# Mutating a minibinder against an ASCH domain ribonuclease

The target is an ASCH domain-containing ribonuclease from *Zymomonas mobilis* subsp. *mobilis*. Its binding site spans loops, strands and helices, mixing aromatic side chains with charged and polar ones.

Target sequence: MTDIPDRKEAVISLWPEFAKAIVSGKKTVEFRRRIPLPALSARIWIYATRPVKSVIGFAYLEAIVQGDVNTLWSRYGREAFLSEQQYRDYFEGTEKATAFLLRDHQPIRPINLDQLKEIRANFQPPQSLTWLRKEETQKLVSLTSQVE

Starting binder, 77 residues: YYKEIMKMTKEELAKEIVKYLIDINEEISKNPEKSLKKYSKKLLKVFTVKELREIAKDFPGGDGSYLKKVLDVLLKQ

All structures here, and all verdicts on whether binding rises, falls or holds, are computed rather than measured. Each mutant is made from the best design so far, the incumbent, and compared with it.

## Y1M/L67Y

What happens when the binder's N-terminal tyrosine becomes methionine and a leucine in helix 6 becomes tyrosine?

Result: Predicted binding is slightly improved, and this mutant becomes the incumbent. Met1 rests against target Glu17, and Tyr67 against target Gln127. The starting design has no reliable placement on the target, so there are no earlier contacts to compare.

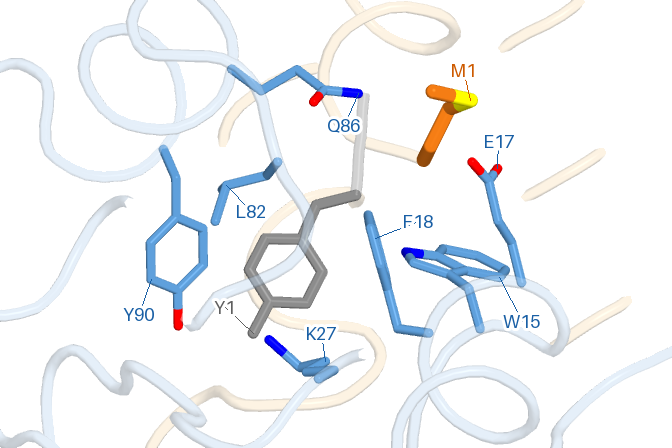
Y1M with target Trp15, Glu17 and Phe18; close-ups show the old side chain in gray, the new in orange and target residues in blue. The close-ups each come from a single predicted structure, whose polar contacts are dashed; some don't hold up in repeat predictions, and the text doesn't count them.

## M1D/K19D

How does the binder fare with aspartates at its N-terminus and in helix 2?

Result: It comes out slightly ahead in the prediction, and both mutations are kept. Asp19 forms a salt bridge with target Arg50, which previously had a like-charged lysine beside it. Position 1 leaves target Glu17 for Trp15 and Phe18, hydrogen bonding to the Trp15 backbone. Either change could account for the gain.

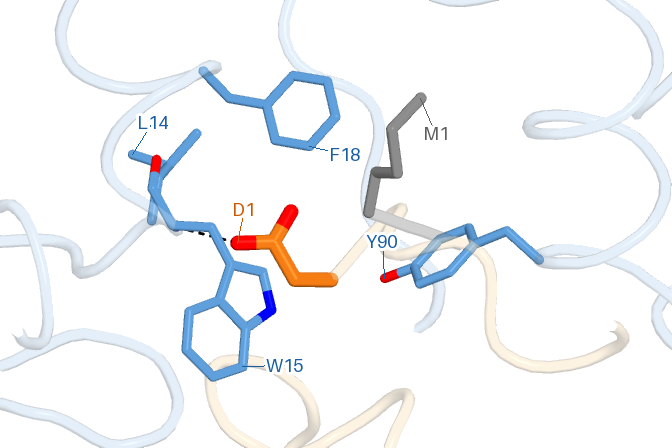
M1D with target Trp15 and Phe18, the old binder overlaid on the new pose.

## K3D/D19L/I24T

What about an acid in helix 1, together with leucine and threonine in helix 2?

Result: Predicted binding is essentially unchanged, so the incumbent stays. The pose shifts, and Asp3 lies near a like charge, target Glu17. Leu19 touches target Arg50 without the salt bridge, while Thr24 still meets target Pro125 but loses a backbone hydrogen bond to Gln124. The contacts do not explain why these apparent costs matter so little.

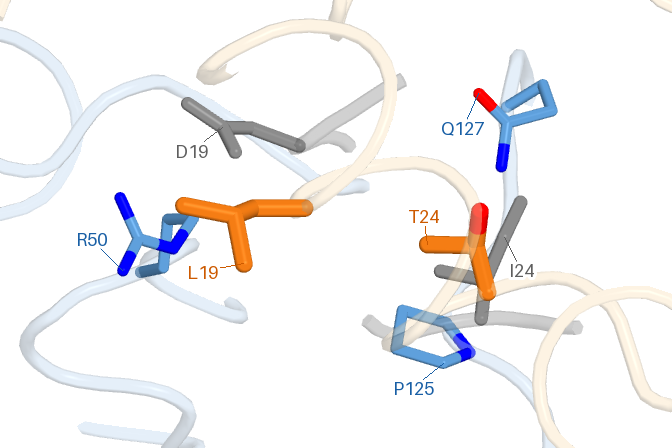
I24T and D19L with target Arg50, Pro125 and Gln127.

## D1M/K3D

What if methionine returns to position 1 and aspartate goes to position 3?

Result: Predicted affinity decreases slightly. Met1 contacts target Trp15 and Glu17, but Asp3 only grazes target Gln86, whereas Lys3 lay against Trp15. Between them, binder Tyr2 trades target Phe18 and Glu30 for Gln86 and Asp89, perhaps a poor exchange in this pose.

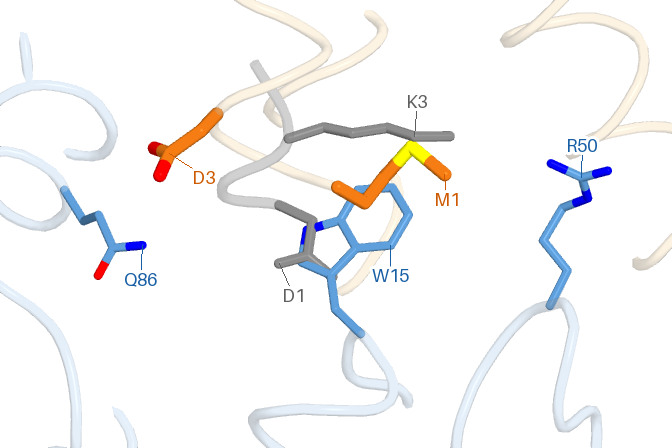
D1M and K3D with target Trp15, Arg50 and Gln86, the old binder overlaid on the new pose.

## Y2M/D23Q/F59A

What follows from removing aromatic rings in helices 1 and 5 and a charge in helix 2?

Result: Predicted binding is greatly reduced, and the binder can no longer be placed reliably. In the incumbent, Tyr2 nestles among target Phe18, Phe31 and Tyr90 and hydrogen bonds to Glu30, while Asp23 pairs with target Lys53. Binder Phe59 has little contact, though it might support the fold. Any of these losses could contribute.

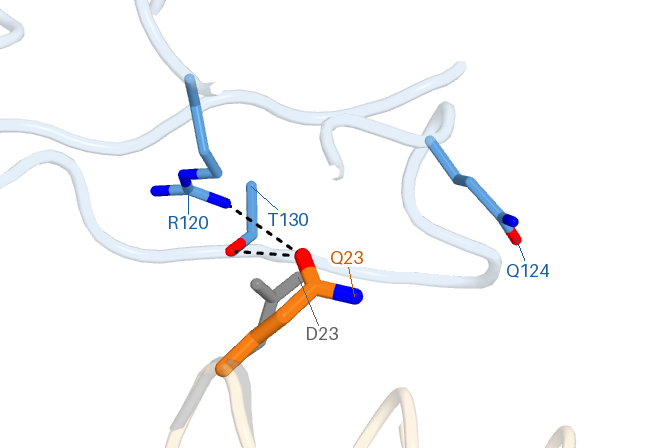
D23Q with target Arg120, Gln124 and Thr130, the old binder overlaid on the new pose.

## D19E/D63E

Does it matter if two acids each grow by one carbon?

Result: Predicted affinity is lower, and the pose becomes uncertain. The incumbent's Asp19 forms a salt bridge with target Arg50, as its loop residue Asp63 does with target Arg34. Glutamate preserves the charge, so reach or local backbone preference probably matters at one position or both.

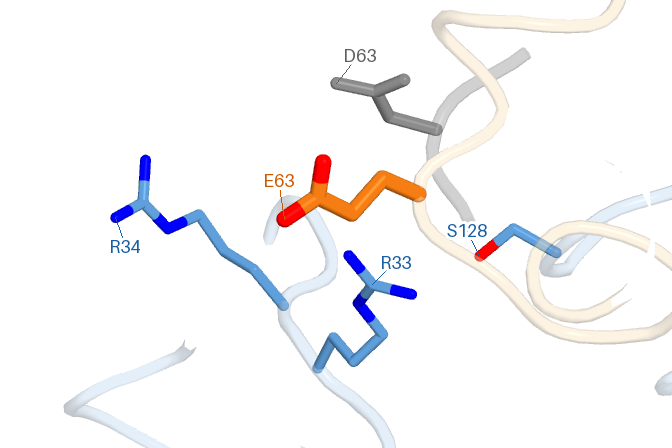
D63E with target Arg33, Arg34 and Ser128.

## D1M/I24T

How does an N-terminal methionine combine with a smaller, polar residue at position 24?

Result: The mutant scores slightly below the incumbent. Thr24 preserves isoleucine's contacts with target Gln124 and Pro125. Met1 moves onto target Glu30, Phe31 and Tyr90, and binder Tyr2 loses its hydrogen bond to Glu30, suggesting that the two neighbors compete for one patch.

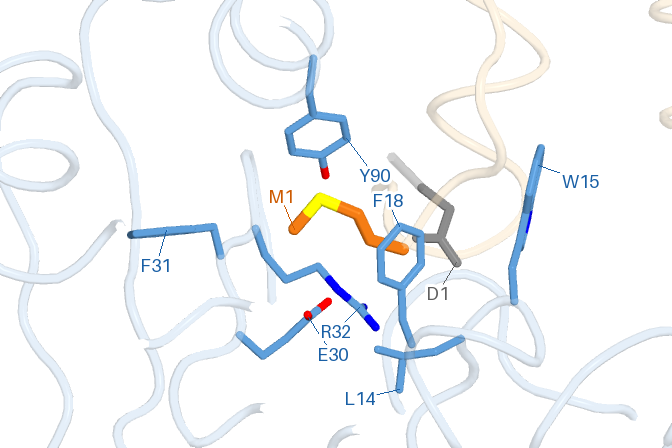
D1M with target Glu30, Phe31 and Tyr90.

## D23E/G62D

What does a longer acid in helix 2 do alongside an aspartate in place of a loop glycine?

Result: Predicted binding is about the same, and neither mutation is kept. Asp62 adds a salt bridge to target Arg33 and a hydrogen bond to Tyr90. Glu23 gains target Tyr47 but gives up the Lys53 salt bridge, and in the shifted pose binder Asp1 leaves target Trp15. Gains and losses may cancel.

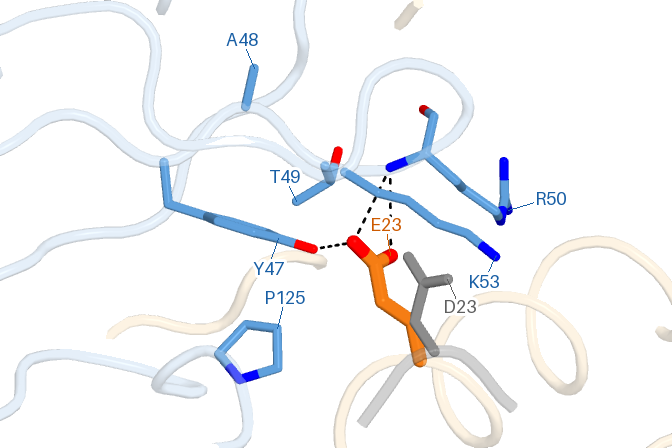
D23E with target Tyr47, Arg50 and Lys53.

## D19L/I24T/G61Q

What if the helix 2 leucine and threonine are paired with a glutamine in helix 5?

Result: Predicted affinity increases, and all three mutations carry forward. Gly61 made a backbone hydrogen bond with target Gln127. In the new pose, Gln61 fits against target Leu14, Trp15 and Arg32, with hydrogen bonds to the Trp15 backbone and, through its own backbone, to Tyr90. Positions 19 and 24 again lose their polar links. That pair gave no gain alongside K3D, which points toward Gln61 without isolating it.

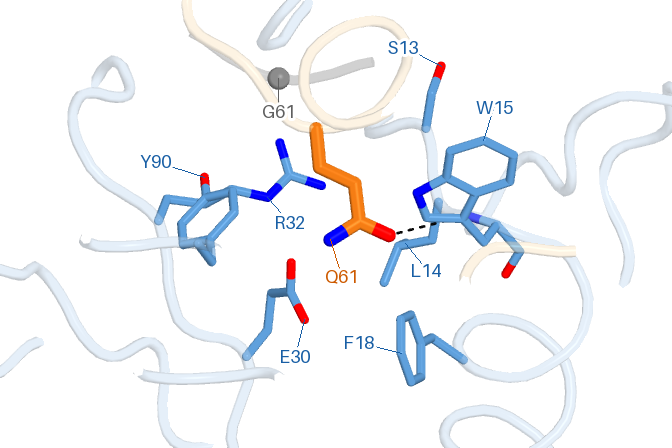
G61Q with target Leu14, Trp15, Arg32 and Tyr90.

## D23E/P60Y/Q61G

How does glutamate at 23 fare when helix 5 takes tyrosine at 60 and glycine at 61?

Result: The mutant falls far behind in the prediction, with no dependable pose. It replaces Pro60, which sat against target Trp15 and Thr49, removes the Gln61 side chain, and lengthens the acid paired with target Arg50 and Lys53. Glu23 and Gly61 have each appeared in designs with a defined pose, making P60Y a suspect, though an unproven one.

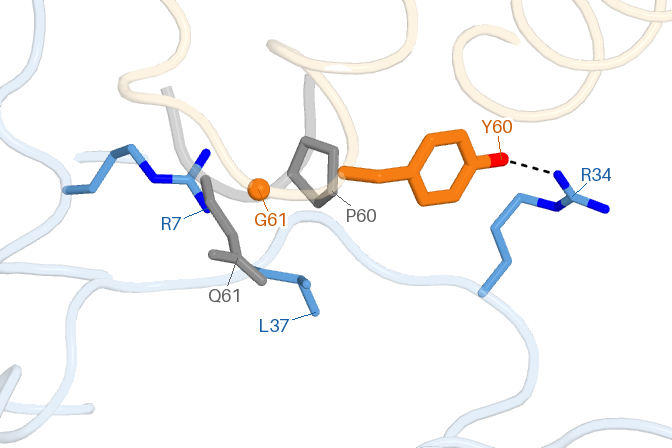
Q61G and P60Y with target Arg7, Arg34 and Leu37, the old binder overlaid on the new pose.

## D1M

What does methionine at position 1 do on its own?

Result: Predicted binding is reduced. Met1 lies against target Glu17, removing the like-charge pairing that Asp1 had there, so the local contacts do not explain the drop. Farther away, binder Asp23 loses its salt bridge to target Lys53, which may outweigh that relief.

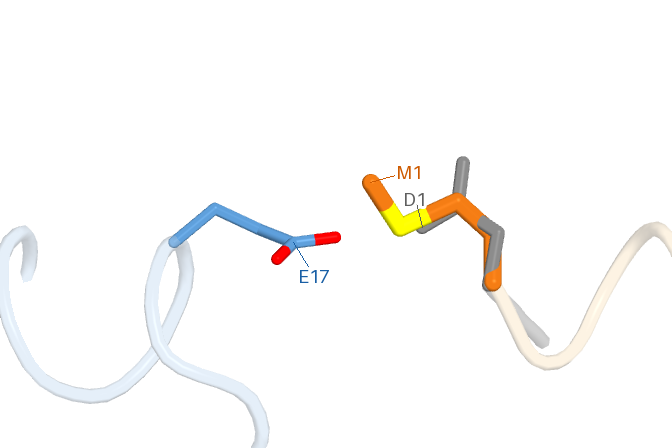
D1M with target Glu17, the old binder overlaid on the new pose.

## G62N/D63E

How does the loop after helix 5 respond to asparagine and glutamate?

Result: Predicted affinity is much lower, and no trustworthy pose emerges. Gly62 only skimmed the target around Arg33 and Ser128, while Asp63 paired with target Arg34. The loop may need glycine's backbone freedom or aspartate's shorter reach. Both mutants containing D63E lose their pose, but neither tests it alone.

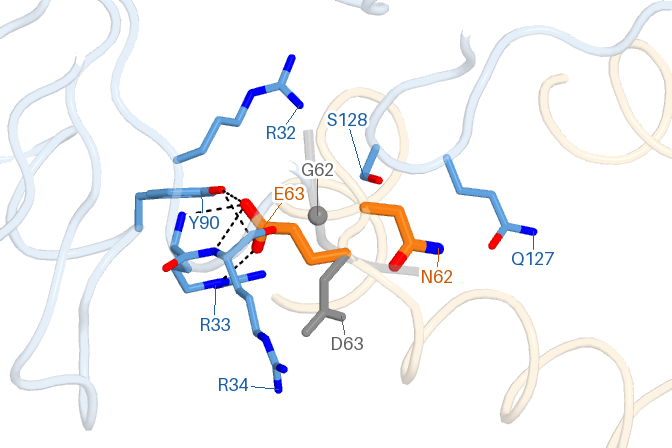
D63E and G62N with target Arg32, Arg33, Arg34 and Ser128.

## D1M/K3D

What does this pair do now that the incumbent carries Leu19, Thr24 and Gln61?

Result: It scores slightly above the incumbent and takes its place. Met1 settles against target Trp15, and its backbone hydrogen bonds to Glu17. Asp3 hydrogen bonds to target Gln86, which Lys3 hardly reached. Since D1M alone fell behind, K3D makes the difference in the presence of Met1. The same pair lost slightly on an earlier incumbent, so its value depends on the rest of the binder.

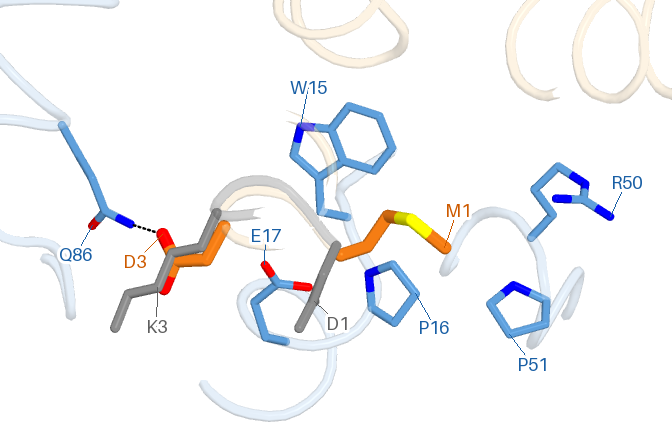
D1M and K3D with target Trp15, Glu17 and Gln86.

## Q61Y

What happens when an aromatic ring replaces the glutamine in helix 5?

Result: Predicted affinity is higher, and Tyr61 is kept. It retains glutamine's hydrogen bonds and its contacts with target Leu14 and Arg32, and adds packing against Trp15 and Tyr90. A broad ring with a polar tip plausibly suits this aromatic patch, covering more surface while still able to hydrogen bond. The gain comes even though binder Asp3 loses its bond to target Gln86.

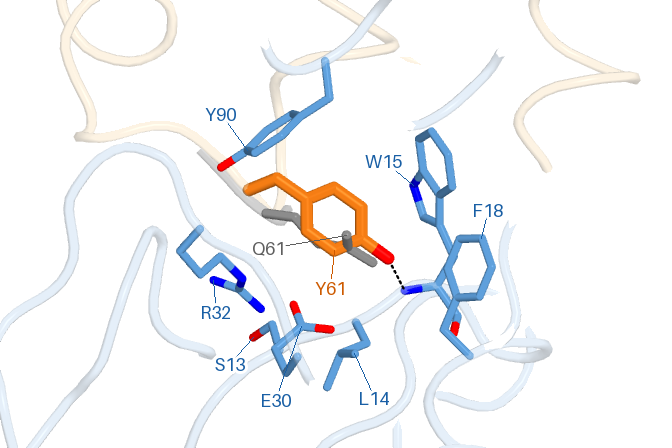
Q61Y with target Leu14, Trp15, Arg32 and Tyr90.

## M1Y/L19E

What about tyrosine at the N-terminus and glutamate at position 19?

Result: Predicted binding is sharply reduced. Locally the changes look harmless: Tyr1 keeps methionine's contacts, and Glu19 gains a salt bridge to target Arg50. However, binder Asp23 loses its own bridge to that arginine, and binder Tyr20 loses a hydrogen bond to target Gln127. The new acid may compete with its neighbor, though Tyr1 could equally be responsible.

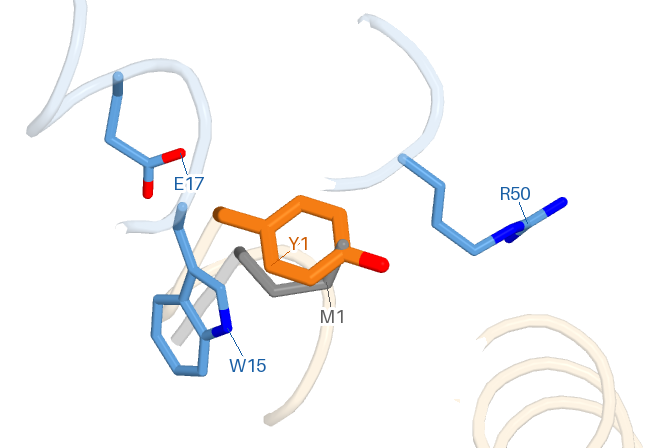
M1Y with target Trp15, Glu17 and Arg50.

## M1W/K57M/F59S

How does an N-terminal tryptophan fare with methionine and serine in helix 5?

Result: The mutant scores far below the incumbent, and its placement is unreliable. K57M removes the charge that paired with target Asp89, and M1W adds bulk where methionine met target Trp15. Binder Phe59 only brushes target Gln127, yet both mutants that replace it lose their pose, hinting at a structural role.

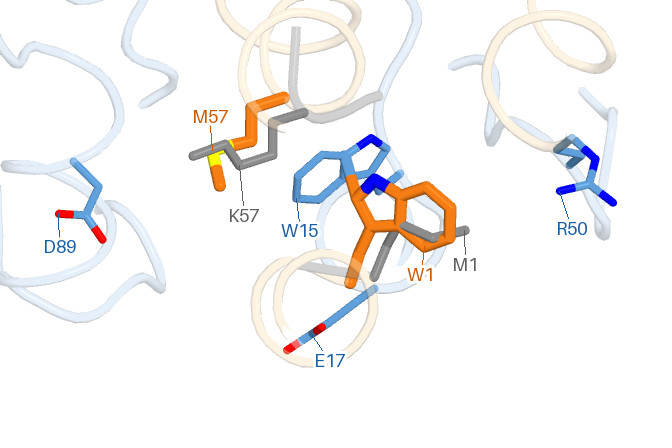
M1W and K57M with target Trp15, Glu17 and Asp89.

## M1Y/T24S

What if tyrosine at position 1 comes with serine at 24?

Result: Predicted affinity decreases steeply. Tyr1 still meets target Trp15 and Glu17, and Ser24 still touches target Pro125. Binder Lys57 loses its salt bridge to target Asp89, but the contacts hardly explain so large a drop. Both M1Y mutants fare badly, casting suspicion on the ring.

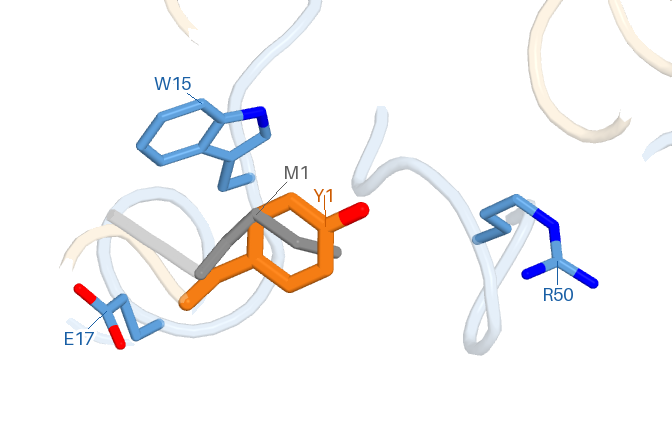
M1Y with target Trp15, Glu17 and Arg50.

## E26T/G62Y

What comes of threonine in helix 3 and tyrosine at the loop glycine?

Result: The mutant comes out far behind in the prediction. Thr26 keeps glutamate's contact with target Asn122, and Tyr62 leans on target Arg33. Elsewhere, binder Tyr20 loses its hydrogen bond to target Gln127, and Asp23 its salt bridge to target Arg50. Bulk in the loop may disturb helix 2's seating, although E26T cannot be excluded.

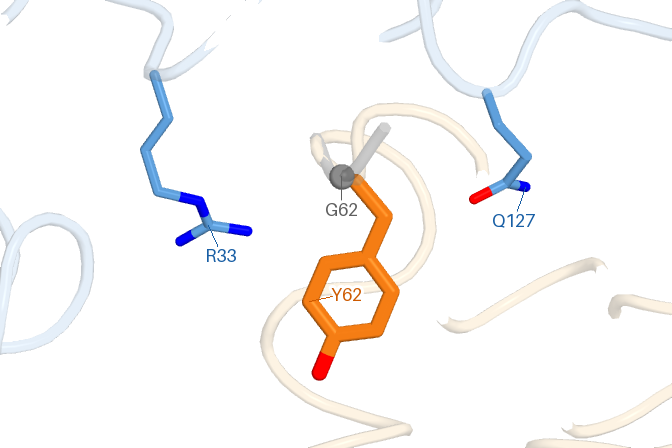
G62Y with target Arg33 and Gln127.

## The final design: Y1M/K3D/K19L/I24T/G61Y/L67Y

The Q61Y mutant is the best design overall. Its predicted binding is greatly improved over the start, and its interface is modelled with moderate confidence.

Final sequence: MYDEIMKMTKEELAKEIVLYLIDTNEEISKNPEKSLKKYSKKLLKVFTVKELREIAKDFPYGDGSYYKKVLDVLLKQ

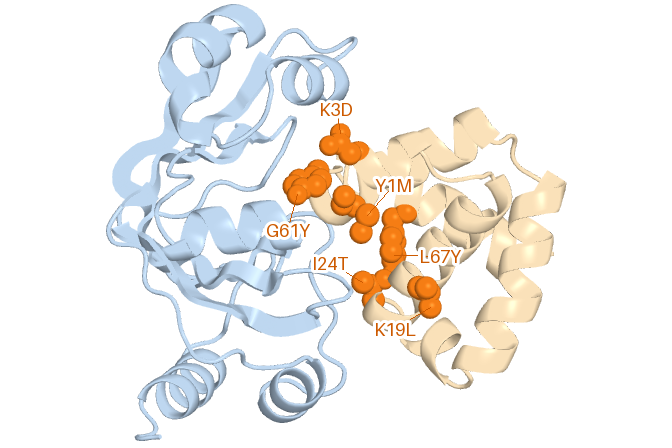
The final complex, with the target in pale blue, the binder in pale orange and side chains that differ from the start as orange spheres.

## What this target wants from a binder

The predictions favor a binder that gathers around target Trp15. The clearest evidence is for tyrosine at binder position 61, which combines aromatic packing with hydrogen bonding. Binder Pro60, Met1, Tyr2 and Ile5 add nonpolar surface against the same tryptophan, and with Met1 present, aspartate is preferred to lysine at position 3.

Around this center, the favored design matches charges: binder Asp23 with target Arg50 and Lys53, binder Lys57 with target Asp89, and binder Asp58 with target Arg33. Its Tyr20 and Tyr67 cover target Gln127, while leucine at 19 and threonine at 24 suffice against target Arg50 and Pro125.

The predictions disfavor mutants that put a large ring at binder position 1 or 62, lengthen Asp63, or replace Tyr2, Lys57, Phe59 or Pro60, though all these warnings come from combined mutations. They also give little reason to add a salt bridge at the cost of an existing one.